Single and Paired Substitutions in a Nanobody Directed at Methylated-DNA–Protein-Cysteine Methyltransferase

The surface considered here lies on methylated-DNA–protein-cysteine methyltransferase from Clupeocephala, an enzyme that repairs alkylated DNA by taking the alkyl group onto one of its own cysteines. The binder, a nanobody, covers a patch built from helices and the loops beside them, with both aromatic and charged side chains exposed. Every structure and every binding effect described below is computed; none has been measured.

Target sequence: MSDSGSCVLREVTLCSPVGEILLSGCEIGVHTINIKLGTDKDESVHPVGPSEMSPQLQHCVDWLQCYFMKPESVSALPLPTLHNPLMQSDSFKAHVLWTLFKEVGLGKTVSYKQLAEMIGNPKAVRAVGSAMKNNPIPLIVPCHRVLRSSGDSGSYMGGKGDDIKLNASKSEKSI
Starting nanobody sequence: EVQLVESGGGVVQPGGSLRLSCVASRILSELIFMAWYRQTPGNQRDWLATIGSSGSTFYADSVKGRFTVSRDNAKNTVYLQMNSLRPEDTALYYCRDFEYDYWGQGTLVTVSS

Residues are numbered sequentially along each chain, not by an antibody scheme. On the target, the patch includes Gln88, Asp90, Phe92, His95, Trp98, Lys102 and Glu103, with Leu82 and Gly120 in flanking loops. In the starting model, the binder's CDR1 places Ile32 and Phe33 near the target's Trp98. CDR2 surrounds the target's Asp90 with Ser54, Gly55 and Ser56, while Phe58 rests on Phe92 and His95. CDR3 brings Arg96 to Glu103 and Phe98 to Trp98 and Lys102. Each trial below is compared with the running best, which at first is the starting design.

1. The first trial pairs I32L in CDR1 with G52E in CDR2. Ile32 packs against the target's Gln88 and Trp98; Gly52 only grazes Asp90. Predicted affinity is far lower, and the running best stays as it is. The model gives no trustworthy placement for the pair, so new contacts cannot be read. Glutamate adds negative charge near the target's Asp90, which may contribute, but the two substitutions are not separated.

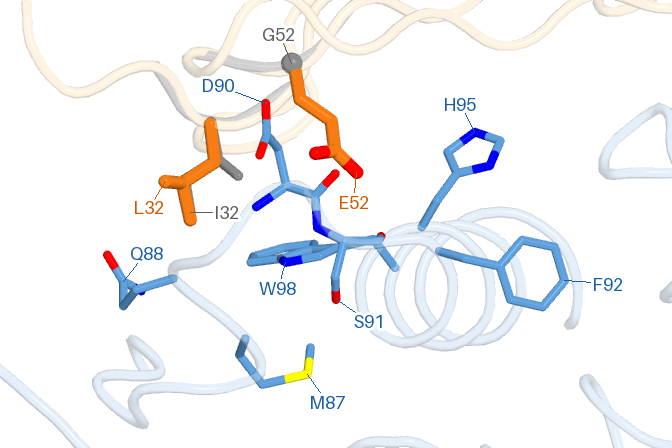
Binder substitutions I32L and G52E (new side chains orange, old ones gray) laid onto the earlier pose, with target residues including Gln88, Asp90 and Trp98 in blue. Dashes in these pictures mark polar contacts in a single prediction; only those that persist from model to model count as bonds in the text.

2. The second trial makes E99Q in CDR3, where Glu99 packs against the target's Trp98. The substitution is predicted to improve binding, and E99Q is carried forward. Gln99 now hydrogen-bonds through its side chain to the backbone of the target's Leu82 and to Gln88. Elsewhere some packing is lost, including Ile32 on Trp98, while Asp101 gains a salt bridge with Lys102. A neutral amide probably suits this polar spot better than a carboxylate.

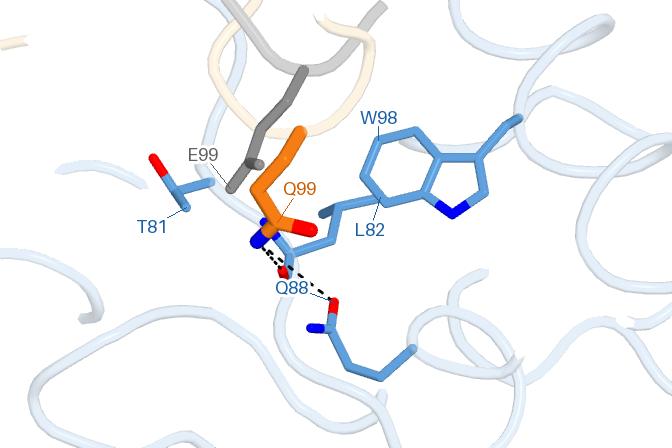
Binder substitution E99Q, with target residues Thr81, Leu82, Gln88 and Trp98.

3. With Gln99 in place, the next trial is F58L in CDR2. Phe58 lies against the target's Phe92 and His95. By the score the variant is greatly inferior, so Phe58 is kept. No reliable pose emerges from the model, and the fate of those contacts is unknown. Leucine is greasy but has no aromatic ring, and the loss of that ring is a plausible cause.

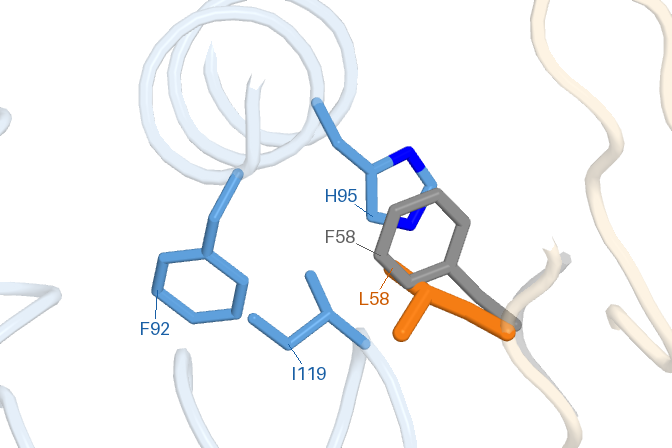
Binder substitution F58L, with target residues Phe92, His95 and Ile119.

4. This trial combines S54N in CDR2 with R96K in CDR3. Ser54 packs on the target's Asp90 and hydrogen-bonds to it through its backbone; Arg96 packs on Lys102 and forms a salt bridge with Glu103. The pair is predicted to be severely harmful, and neither change is kept. The variant's pose is too uncertain to show what replaces these contacts. Lysine preserves the positive charge, so charge alone does not explain the result, and the blame cannot be divided.

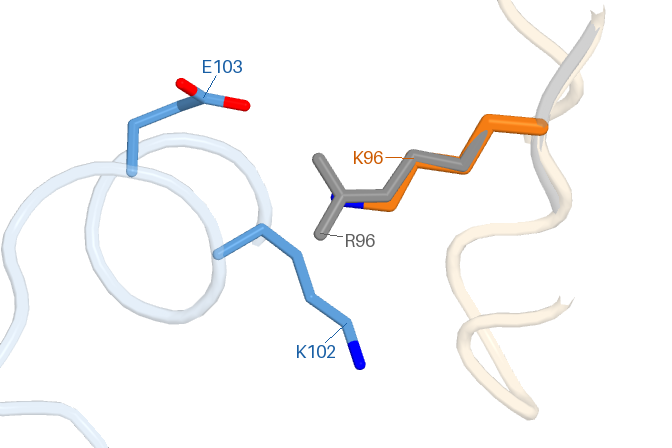
Binder substitution R96K laid onto the earlier pose, with target residues Lys102 and Glu103.

5. Here the substitution is S53R, also in CDR2, where Ser53 comes only marginally near the target's Asp90. Predicted affinity is higher, and S53R joins E99Q in the running best. The Arg53 side chain hydrogen-bonds to the backbone of the target's Gln88, and its own backbone hydrogen-bonds to Asp90. Trp47 also regains packing on His95, and Ser56 on Asp90. The likely benefit is reach: arginine is long and polar where serine is short.

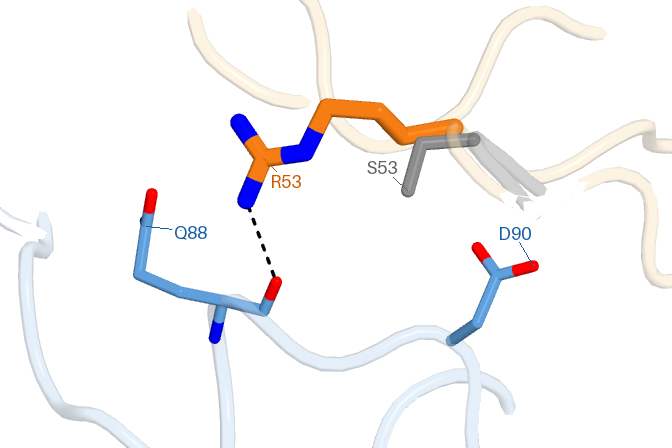
Binder substitution S53R, with target residues Gln88 and Asp90.

6. The trial at the tip of CDR3 is Y100M. Tyr100 packs on the target's Thr81. The substitution is predicted to impair binding, and Tyr100 remains. Met100 leaves Thr81 and makes only a marginal approach to Lys102. Ile32 regains Trp98, but Ser54 loses its packing on Asp90 and Asp101 its salt bridge with Lys102. Methionine lacks tyrosine's aromatic ring and hydroxyl, which may be why it holds this edge less well.

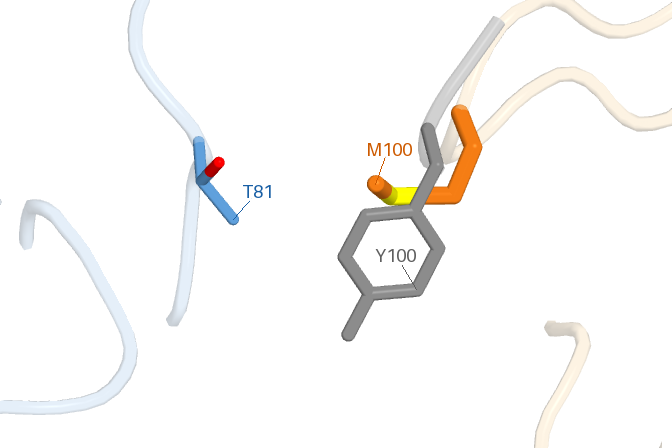
Binder substitution Y100M, with target residue Thr81.

7. Two aromatic changes come together: L31F in CDR1 and F98Y in CDR3. Leu31 has no lasting contact with the target, whereas Phe98 packs on Trp98 and Lys102 and hydrogen-bonds to Lys102 through its backbone. By the score the pair is superior, and both changes are carried forward alongside E99Q and S53R. Phe31 still makes no steady contact, and Tyr98 repeats the contacts of Phe98. Ile32 gains packing on the target's Ser89 and Trp98. The direct contacts do not explain the gain, nor show which substitution supplies it.

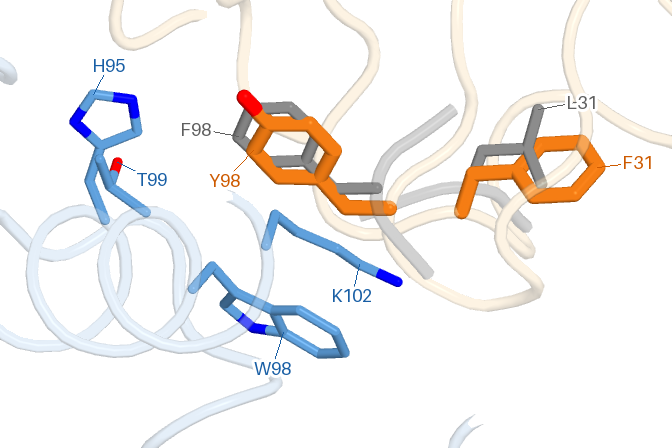
Binder substitutions F98Y and L31F, with target residues His95, Trp98, Thr99 and Lys102.

8. Next comes G55Y in CDR2. Gly55 hydrogen-bonds to the target's Asp90 through its backbone. The change is predicted to be harmless: the variant scores about level with the running best, which is retained. Tyr55 keeps the backbone bond, while Ser56 loses one hydrogen bond to Asp90 but not its other contacts there. The added ring finds no target contact of its own, consistent with the lack of gain.

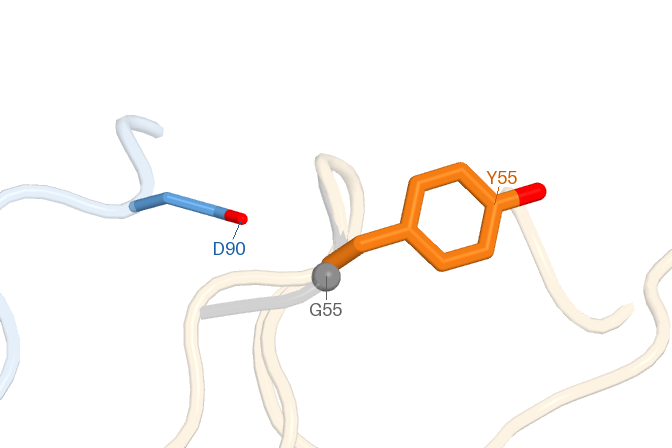
Binder substitution G55Y, with target residue Asp90.

9. Position 58 is tried again, this time with F58M. Phe58 still packs on the target's Phe92 and His95. Predicted affinity falls by a large margin, and phenylalanine stays. Met58 touches both residues and adds Ile119, yet Ile32 loses Ser89, Phe33 loses Asp90 and Trp47 loses His95. Since contact at the site survives, the missing aromatic ring is a more likely cause than lost greasiness.

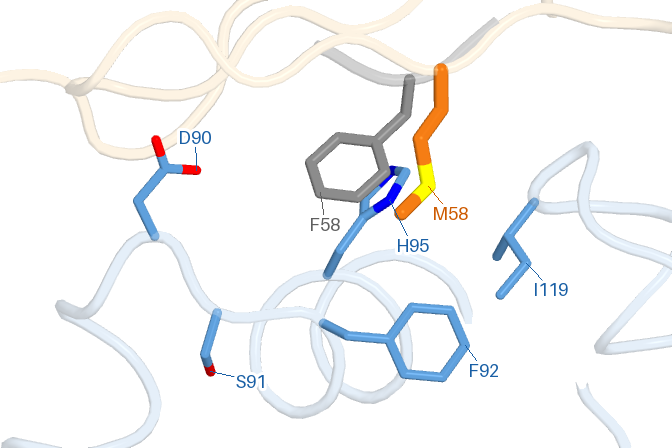
Binder substitution F58M, with target residues Asp90, Ser91, Phe92, His95 and Ile119.

10. I32L returns, now paired with Q99I. Ile32 packs on the target's Gln88, Ser89 and Trp98; the Gln99 side chain hydrogen-bonds to Gln88 and to the backbone of Leu82. The pair is predicted to impair binding strongly, and the running best is unchanged. Its modelled pose is not dependable enough to list contacts. Isoleucine's side chain cannot form the hydrogen bonds of Gln99, a probable part of the cost, though I32L may share it.

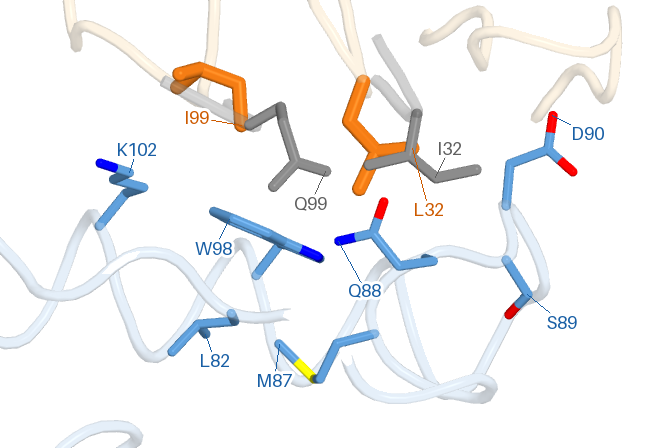
Binder substitutions I32L and Q99I, with target residues including Leu82, Gln88, Ser89 and Trp98.

11. In CDR2, S54T alters a residue that packs on the target's Asp90 and hydrogen-bonds to it through its backbone. By the score the variant is neither superior nor inferior to any real extent, and Ser54 is kept. Thr54 retains both contacts and adds a side-chain hydrogen bond to Asp90. Neighbouring residues already bond to this aspartate, so one more bond may be largely redundant.

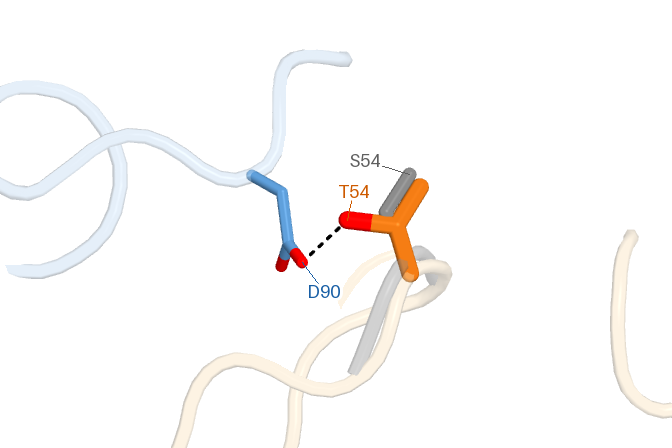
Binder substitution S54T, with target residue Asp90.

12. The trial in CDR3 is Y98D. Tyr98 packs on the target's Trp98 and Lys102 and holds Lys102 by a backbone hydrogen bond. The substitution is predicted to be very harmful and is not carried forward. Asp98 keeps only the backbone bond. Ile32 loses Ser89, Ser54 its packing on Asp90, and Gln99 its bond to the backbone of Leu82. A negative charge near Lys102 apparently does not compensate for the lost aromatic packing.

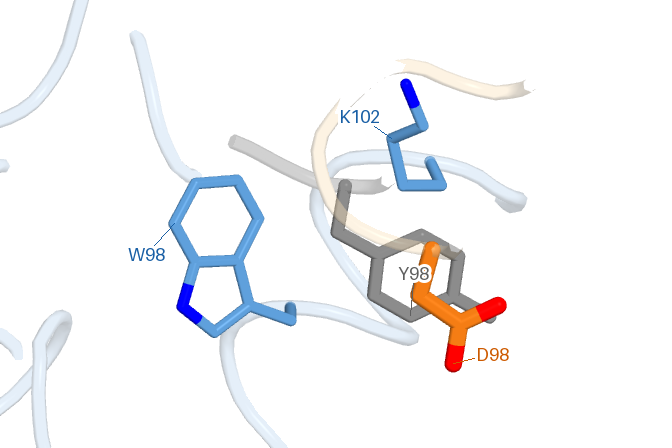
Binder substitution Y98D, with target residues Trp98 and Lys102.

13. The same tyrosine is then replaced by a positive residue, Y98R. The contacts at stake are again the packing on the target's Trp98 and Lys102 and the backbone bond to Lys102. Predicted affinity is far lower, and Tyr98 stays. Arg98 turns to other partners: a salt bridge with Glu103, hydrogen bonds to His95 and Thr99, and packing on Thr99. These new polar contacts do not rescue the design, which again suggests that an aromatic ring is needed here.

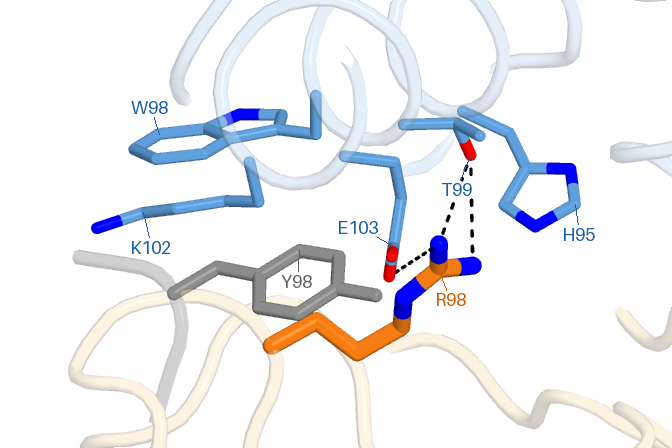
Binder substitution Y98R, with target residues His95, Trp98, Thr99, Lys102 and Glu103.

14. Y59S changes a CDR2 residue at the rim, where Tyr59 just reaches the target's Ile119 and Gly120. Binding is predicted to be essentially unaffected, and the running best is left as it was. Ser59 makes the same marginal approach. With so little contact to begin with, the loss of a large side chain has little to disturb.

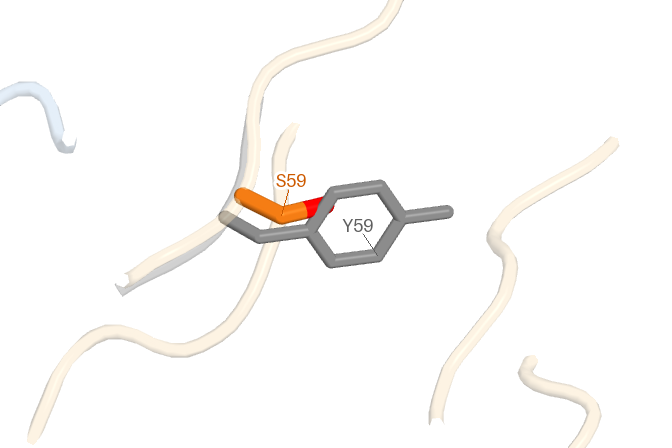
Binder substitution Y59S, with no target residue close enough to be drawn.

15. The last trial joins S54D in CDR2 to Y100I in CDR3. Ser54 packs on the target's Asp90 and bonds to it through its backbone; Tyr100 packs on Thr81. By the score the pair is inferior by a wide margin, and neither substitution is adopted. No pose is firm enough to reveal the new contacts. Aspartate would set one negative charge near another, a likely penalty, but Y100I may contribute too.

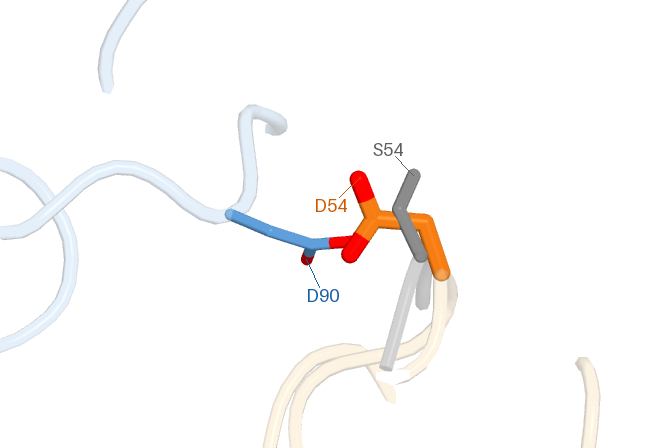
Binder substitution S54D, with target residue Asp90.

The overall best is therefore the design reached in trial 7, which carries L31F, S53R, F98Y and E99Q. Its predicted affinity is far higher than that of the starting design, and its modelled interface is confident.

Final nanobody sequence: EVQLVESGGGVVQPGGSLRLSCVASRILSEFIFMAWYRQTPGNQRDWLATIGRSGSTFYADSVKGRFTVSRDNAKNTVYLQMNSLRPEDTALYYCRDYQYDYWGQGTLVTVSS

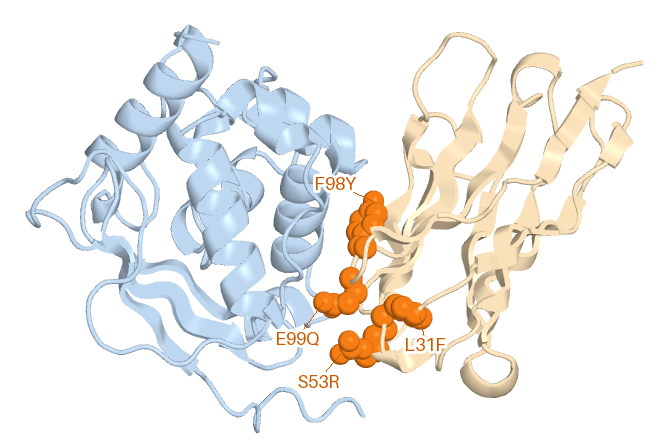
The whole final complex, with the target pale blue, the binder pale orange and the side chains that differ from the start shown as orange spheres.

Taken together, the predictions favor a binder that meets this target with aromatic side chains at two positions. Position 58, against the target's Phe92 and His95, favors phenylalanine; leucine and methionine both fare far worse. Position 98, against Trp98 and Lys102, favors an aromatic residue over aspartate or arginine. Whether tyrosine there beats phenylalanine is unsettled, because F98Y came with L31F.

Around these rings, the predictions favor polar side chains that can hydrogen-bond: glutamine at 99, near Leu82 and Gln88, and a long arginine at 53, beside Gln88 and Asp90. At position 54, small serine or threonine serves equally well next to Asp90. Tyrosine at 100 is favored over methionine. Positions 55 and 59 tolerate the changes tried.

What to avoid is extra negative charge near Asp90, though that rests on paired substitutions and general chemistry. Loss of the ring at 58 or 98 is the clearer warning. Ile32 and Arg96 are best left alone for now, since their replacements failed only in company and remain untested singly.